# Tuning a minibinder against nucleoid-associated protein DEF33_07275

The target is the nucleoid-associated protein DEF33_07275 from Eubacteriales. All structures and binding effects described here are predicted by computer, and none is a laboratory measurement.

Target sequence: MGKFNGFNTGASNMQGLMRQAQRMQQEVARVQEEVGNTDFEASVGGGAVKVVVNGNKEFKSIEISPAAVDPDDVEMLQDLILSAVNEAVRLANETMEKEMSKVTGGLGNLGGFGF

Starting binder, 63 residues: SPELARTIREPAELLPKLEGLMAKAKEKGYTSVYNAAKAFFEMFKQGKRDLEAEQERERRANN

The two are predicted to dock like this:
């Protein structure tokens, strides 16, 4: 009698947890697809360089103002490009983590899962 | 019931997927997803071990 009750209770608890985990996996996949297909733009030097990247880190475009091109100072153009690329990647990463945190936000610190 | 039987079989399908998700989340820096996937992974491993131990005790008691 008691071992059957304990056995059924354990199976029910595991079933509920598995459903929650499957839902989380589905939501992670959905967010990764949606944010991965979202474009992120960074512009530096007052519009001198503009870079677009998606959430999968695929670069879509770079626009360089002709006014930013000084043949006697290539190092400044290189620094502007690096700044734009790094900022676009930072925005993409920040957005992905923020959206992923919403997927797990209802779980809190997961203290309800029994550690 | 069919739902319960599926639920018992699904840990074997779910553990490798959670392990893969942990690895991807660590690589990509999805810290909240990594922590959640790890927590689920450890809970399912322990739940599976507990269920197997209970089934073994029941099998021995029926001898």
């Amino acid at each position: 009698m008691g071992k059957f009750n304990g056995f059924n209770t354990g199976a029910s608890n595991m079933q509920g947890l598995m459903r929650q985990a499957q839902r989380m996996q589905q939501e992670v996949a959905r967010v990764q697809e949606e944010v991965g297909n979202t474009d992120f733009e960074a512009s530096v030097g007052g519009g001198a360089v503009k870079v677009v990247v998606n959430g999968n880190k695929e670069f879509k475009s770079i626009e360089i103002s002709p006014a930013a091109v000084d043949p006697d100072d290539v190092e400044m153009l290189q620094d502007l490009i690096l700044s734009a690329v790094n900022e676009a990647v930072r925005l993409a990463n920040e957005t992905m983590e923020k959206e992923m945190s919403k997927v797990t936000g209802g779980l809190g610190n997961l203290g309800g899962f029994g550690f | 019931s069919p739902e319960l039987a599926r639920t018992i079989r699904e840990p074997a399908e779910l553990l490798p997927k959670l392990e893969g998700l942990m690895a991807k989340a660590k690589e990509k820096g999805y810290t909240s997803v990594y922590n959640a996937a790890k927590a689920f992974f450890e809970m399912f491993k322990q739940g599976k071990r507990d269920l197997e131990a209970e089934q073994e005790r029941e099998r021995r008691a029926n001898n």

The binder has two helices joined by a loop. On helix 1, E10, P11 and L14 gather around target M18, with P11 also reaching target M14. In the loop, Y30 lies against target M96 and M100 and hydrogen bonds to target Q32.

Helix 2 makes the longest stretch of contact. S32 hydrogen bonds to target T104, A36 rests on that same threonine, and V33 meets target V28 and M100. F40 sits among target Q20, A21, M24, L107 and F113. Beyond it, M43, F44 and L51 cover a largely nonpolar strip of the target running from A21 back to M14.

Each mutant is built on the best design so far and compared with it. Swaps always refer to the binder.

## The helix faces and the connecting loop

If L14Q/S32L is applied to the binder, binding is predicted to drop sharply. The mutant has no reliable docked structure. Glutamine puts a polar group where L14 lay on target M18, and leucine cannot make the hydrogen bond from S32 to target T104. Either loss could matter, and the pair does not separate them.

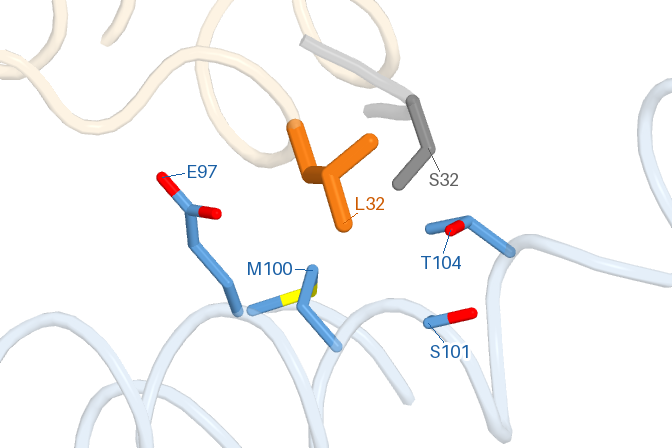
S32L near target E97, M100, S101 and T104, with the old side chain in gray, the new one in orange and target residues in blue. The close-ups each come from a single predicted structure, whose polar contacts are dashed; the text follows the consensus of the predictions, so the two can differ.

For L14R/A36Q, the model expects binding to fall. R14 leaves target M18 to lie against target Q22 and hydrogen bond with target Q25. On helix 2, Q36 keeps alanine's contact with target T104 and adds target M24. The new contacts bring no net benefit, perhaps because a nonpolar contact is lost or because glutamine is too bulky for its site.

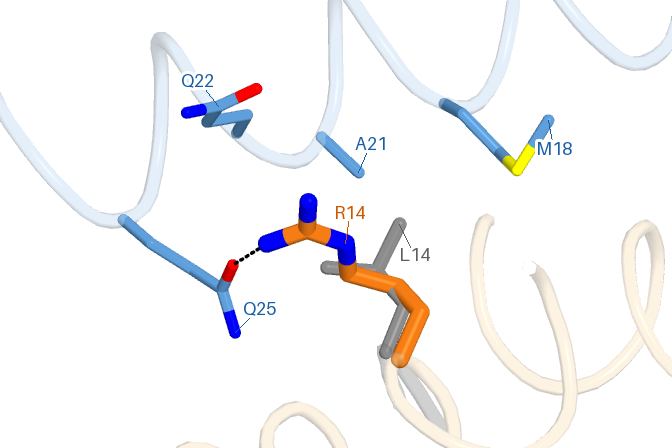
L14R with target M18, A21, Q22 and Q25.

Relative to the best design so far, Y30E/E58A makes a much poorer predicted binder, one the model cannot place with confidence. E58, near the end of helix 2, only grazes target F7, whereas Y30 covers target M96 and M100. A charged carboxylate against those methionines is the likelier problem, though neither swap is tested alone.

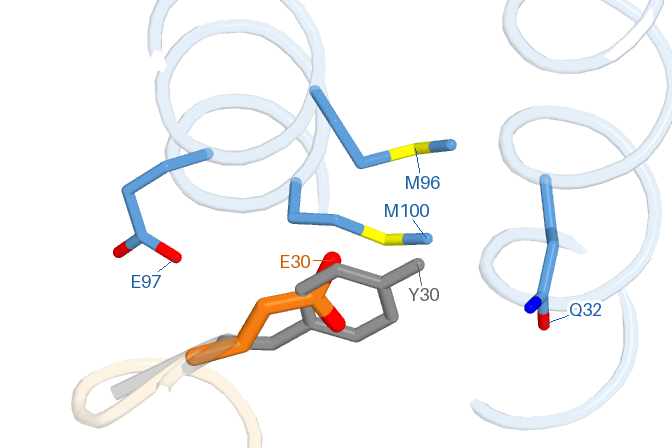
Y30E laid onto the earlier design's pose, beside target Q32, M96, E97 and M100.

With Y30F, the binder is predicted to bind about as strongly as the best design so far. Without the hydroxyl, the hydrogen bond to target Q32 disappears, but the ring stays on target M96 and M100. Binder A39 also settles against target F115. This suggests that the ring matters more than the hydrogen bond. With no clear gain, Y30 stays.

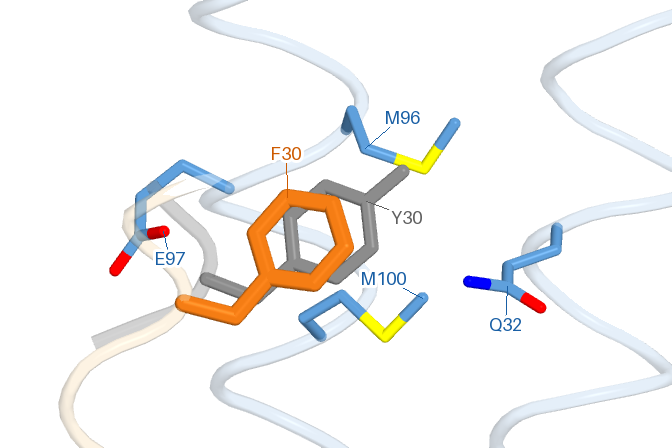
Y30F with target Q32, M96, E97 and M100.

## The margins of the interface

If K17Y/L18E is made, the binder is expected to bind far worse. No dependable complex emerges, although both helix 1 residues make only slight contact to begin with: K17 with target Q25, and L18 with target M24 and Q25. Those contacts do not explain so large a loss. Possibly L18 helps hold the binder's helices together, a job that suits glutamate badly.

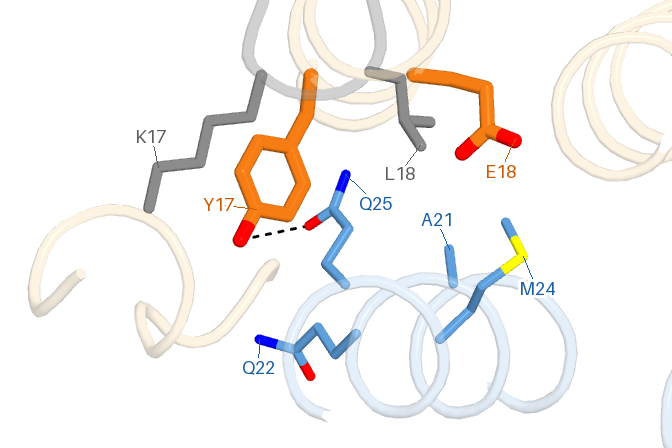
K17Y/L18E near target A21, Q22, M24 and Q25.

G29A/E58D makes the predicted interaction weaker than that of the best design so far, and leaves the docking uncertain. Binder G29 only brushes target E97, and E58 is just as peripheral at target F7. Glycine can adopt backbone angles that other residues resist, so the loop may depend on it, but the shorter acid at position 58 could also contribute.

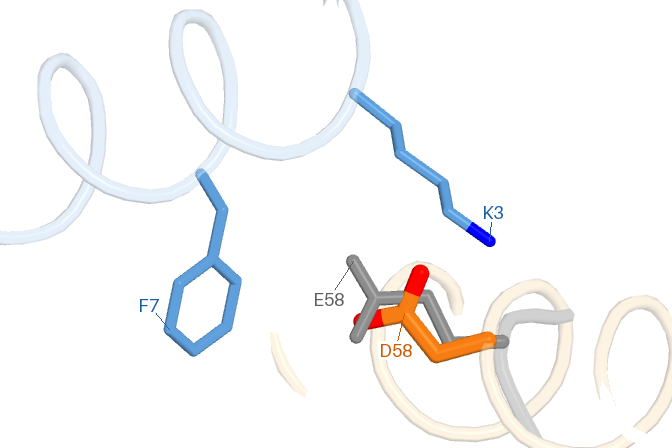
E58D laid onto the earlier design's pose, near target K3 and F7.

Applying L21K sends predicted binding steeply down, with no settled placement on the target. L21, on helix 1, lies just within reach of target M24, Q25 and V28. Lysine probably brings a charge into a sheltered, nonpolar space between the binder's helices and the target. A residue can matter greatly while making little direct contact.

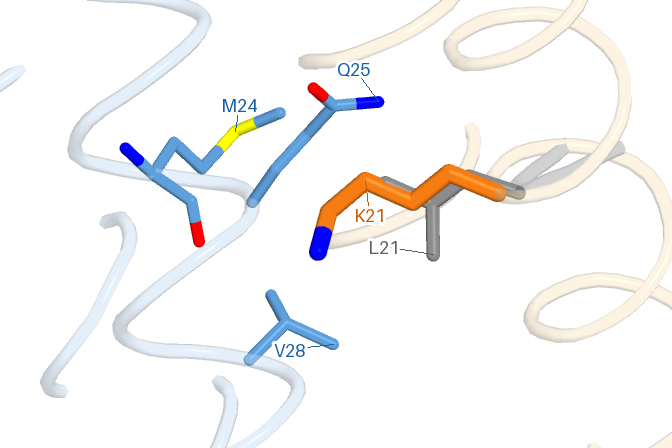
L21K laid onto the earlier design's pose, beside target M24, Q25 and V28.

For A37G, the model expects binding to fall. Both residues sit at the very edge of contact with target M24. Elsewhere, binder L18 gains target A21 and binder L21 gains target Q25, while F40 loses target L107. Glycine favors a helix less than alanine does and leaves a small gap, which may loosen helix 2 beside F40.

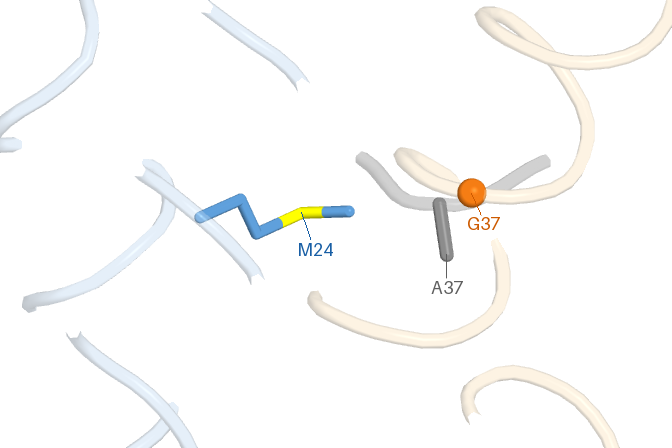
A37G beside target M24.

Relative to the best design so far, E3D/E10R gives a roughly equivalent binder in the prediction. Neither acid at position 3 holds a steady contact, and R10 lies against target M18 as E10 did. The carbon stretch shared by glutamate and arginine may be enough here, whatever the charge at the tip. Neither swap is kept.

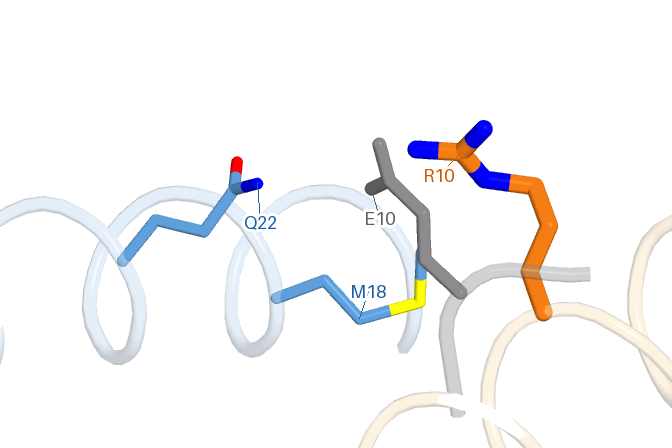
E10R with target M18 and Q22.

## Helix 2 and the turn before it

The mutant F40L/M43I is predicted to bind more weakly than the best design so far. L40 keeps target A21 and picks up target L17 and L110, but gives up target Q20, M24, L107 and F113. I43 moves from target L17 and F113 to target F115. Binder S32 also loses its hydrogen bond to target T104, and F44 slips off target A21. Both new side chains are still hydrophobic, so the trouble is probably shape: together they seem to fill this broad patch less well.

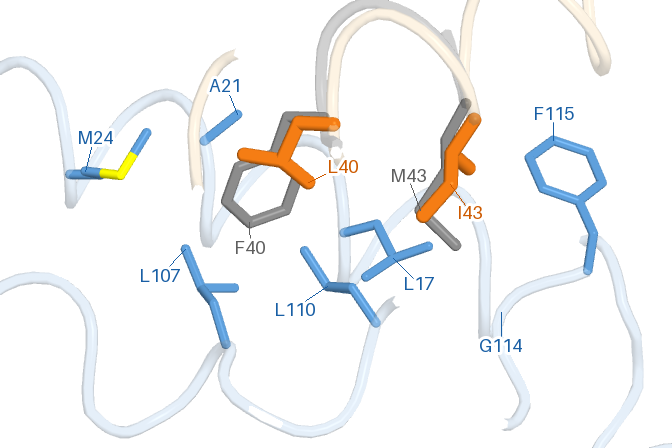
F40L/M43I among target L17, A21, M24, L107, L110, G114 and F115.

If G29P/E58D is made, the binder is expected to bind far worse, and its position on the target is unresolved. This mutant differs from G29A/E58D only at position 29, so proline accounts for the deeper loss. Since G29 hardly meets target E97, the likely cause is the backbone. Proline's rigid ring may distort the turn that presents binder Y30 and helix 2.

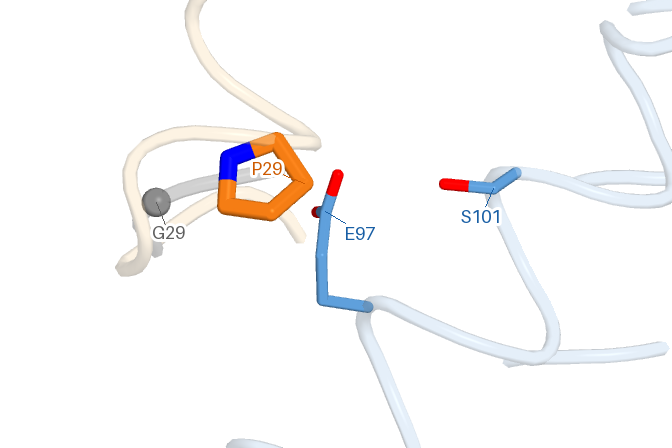
G29P laid onto the earlier design's pose, near target E97 and S101.

On its own, A36Q makes the modelled interaction weaker. Where alanine simply rested on target T104, glutamine hydrogen bonds to it and to the backbone of target G105. The rest of the binder shifts: Y30 trades target M100 for E97, and V33 trades target V28 for S101. Binder S32 loses its bond to target T104, while E54 gains one to the backbone of target G10.

The larger side chain appears to buy polar contacts at the expense of nonpolar packing. It may also explain some of the loss with L14R/A36Q.

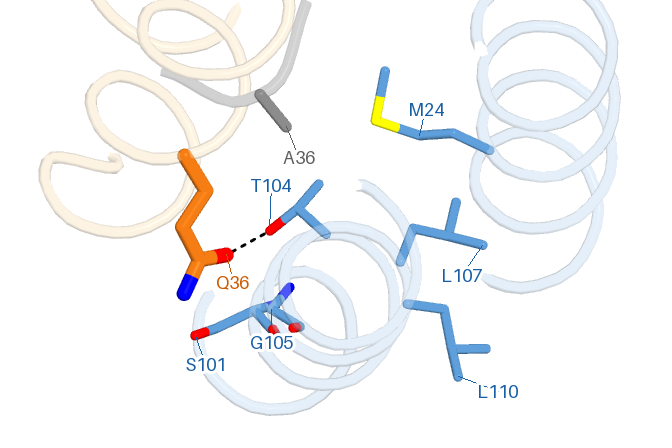
A36Q with target M24, S101, T104, G105, L107 and L110.

If K24D/A39R is applied, predicted binding goes up. K24 on helix 1 had a glancing contact with target Q32, and A39 on helix 2 had one with target F115. Neither replacement touches the target steadily, though binder S32 gains a hydrogen bond to the backbone of target S101. The contacts at the swapped sites do not explain the gain, and neither swap can take sole credit. Both are carried forward in the new best design so far.

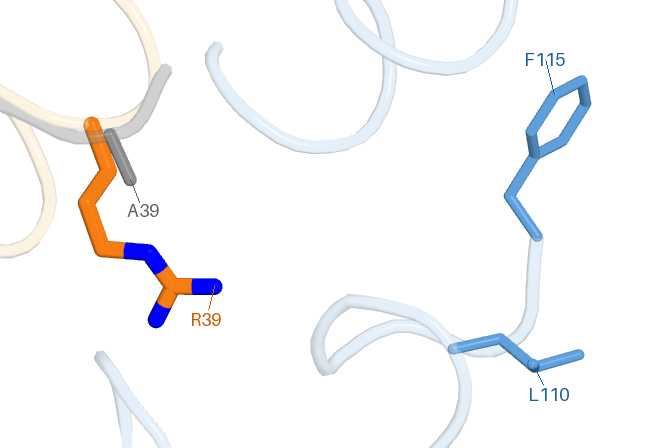
A39R near target L110 and F115.

## Along the target helix from F7 to M24

For P11L, the model expects binding to rise. In the best design so far, P11 contacts only target M14, whereas leucine spans target M14 and M18. Binder E10 gains a hydrogen bond to target Q15 and R39 reaches target F115, while M43 loses target L17. Leucine probably fits the flexible methionines better, and it restores a backbone NH that may steady helix 1. L11 is kept.

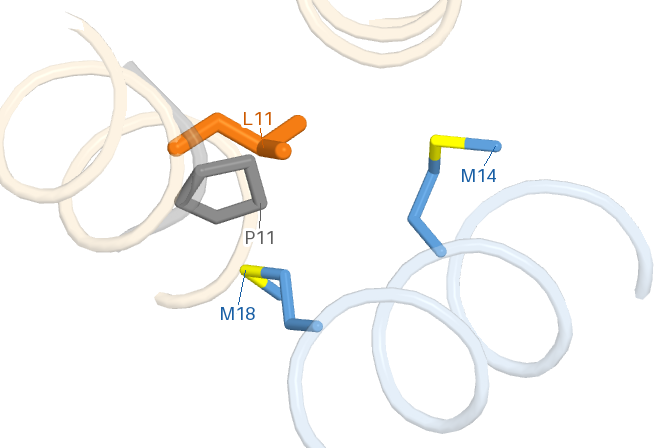
P11L against target M14 and M18.

Relative to the best design so far, S1G/F44Y makes a far poorer predicted binder. S1 only skims target F7, and glycine has no lasting contact. Y44 retains phenylalanine's contacts with target L17, M18 and A21, adds target M14, and hydrogen bonds to the backbone of target L17 and M18.

Despite these additions, the hydroxyl is the likelier culprit. It sits in a nonpolar patch, against a helical backbone that already has hydrogen-bond partners of its own. A contribution from S1G cannot be excluded.

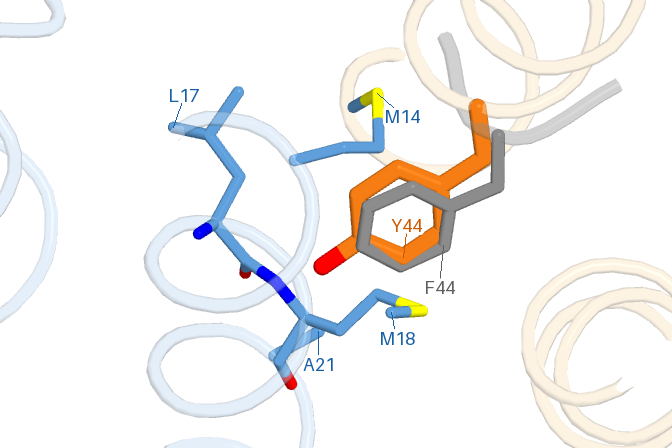
F44Y with target M14, L17, M18 and A21.

With D24R/L51S, the binder is predicted to bind much more weakly than the best design so far, and no convincing complex forms. D24 has no steady target contact, while L51 now lies over target G10 and A11. Those tiny residues leave room for a large nonpolar partner, a role serine cannot fill. That may explain the loss, but the charge reversal at position 24 could also count.

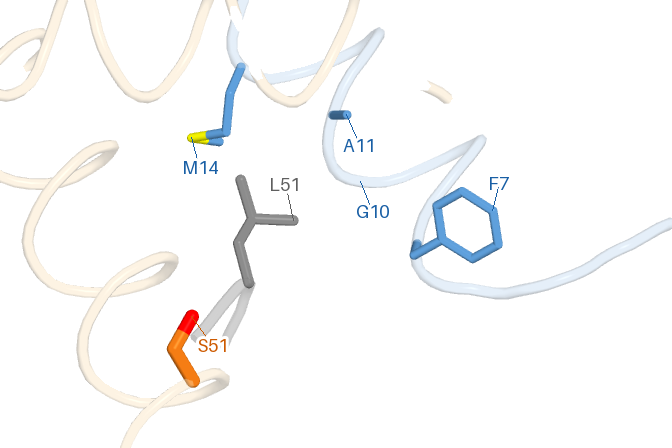
L51S laid onto the earlier design's pose, near target F7, G10, A11 and M14.

If R39V/F40Y is made, the binder is expected to bind better. R39, which has come to lie against target F113 and F115, gives way to a compact valine on target L107. Y40 keeps the ring's contacts with target Q20, A21, M24 and L107, drops target F113, and adds a hydrogen bond to target Q20. Unlike the hydroxyl at position 44, this one finds a polar side chain as its partner. Either swap may drive the gain, and both are kept.

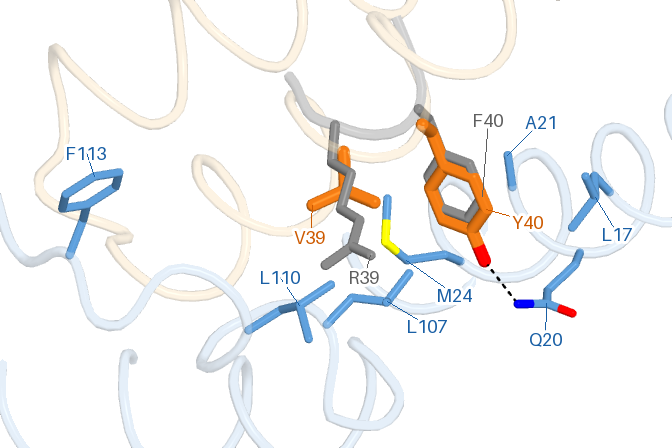
R39V/F40Y among target L17, Q20, A21, M24, L107, L110 and F113.

## What this target wants from a binder

The best design overall carries P11L/K24D/A39V/F40Y relative to the start. It is predicted to bind far better than the starting design, with a confidently modelled interface.

Final binder: SPELARTIRELAELLPKLEGLMADAKEKGYTSVYNAAKVYFEMFKQGKRDLEAEQERERRANN

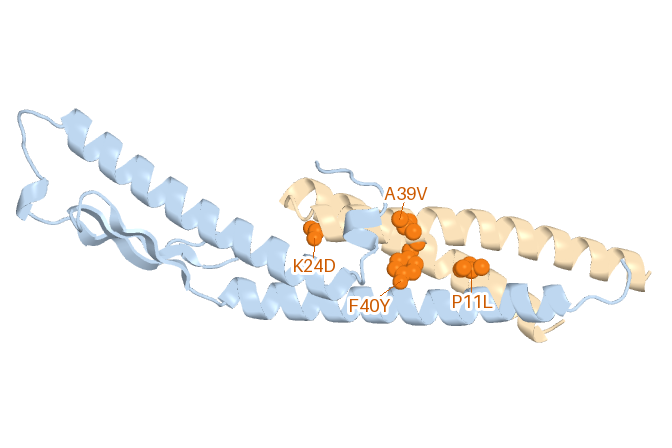
The final complex, with the target in pale blue, the binder in pale orange and side chains that differ from the start as orange spheres.

The predictions favor continuous nonpolar cover along the target helix. Binder L11 improves on proline against target M14 and M18, and L14 adds to the cover of M18. F44 lies on target L17, M18 and A21, with M43 beside it and L51 over target G10, A11 and M14. Position 40 appears to suit an aromatic ring, with tyrosine reaching target Q20 and the neighboring V39 meeting target L107.

Around the loop, the predictions favor a ring at binder position 30, either tyrosine or phenylalanine, against target M96 and M100. V33 supports that patch, and the small, polar S32 ends up hydrogen bonded to target E97 and the backbone of target S101. Alanine is preferred to glutamine at position 36 and to glycine at position 37.

The predictions argue against lysine at binder position 21 and proline at 29. On the weaker evidence of paired swaps, they also discourage polar or charged replacements for binder L14, L18, Y30 and L51, and a hydroxyl on F44. Extra hydrogen bonds seem useful only when they leave the nonpolar packing intact and find a partner free to make them.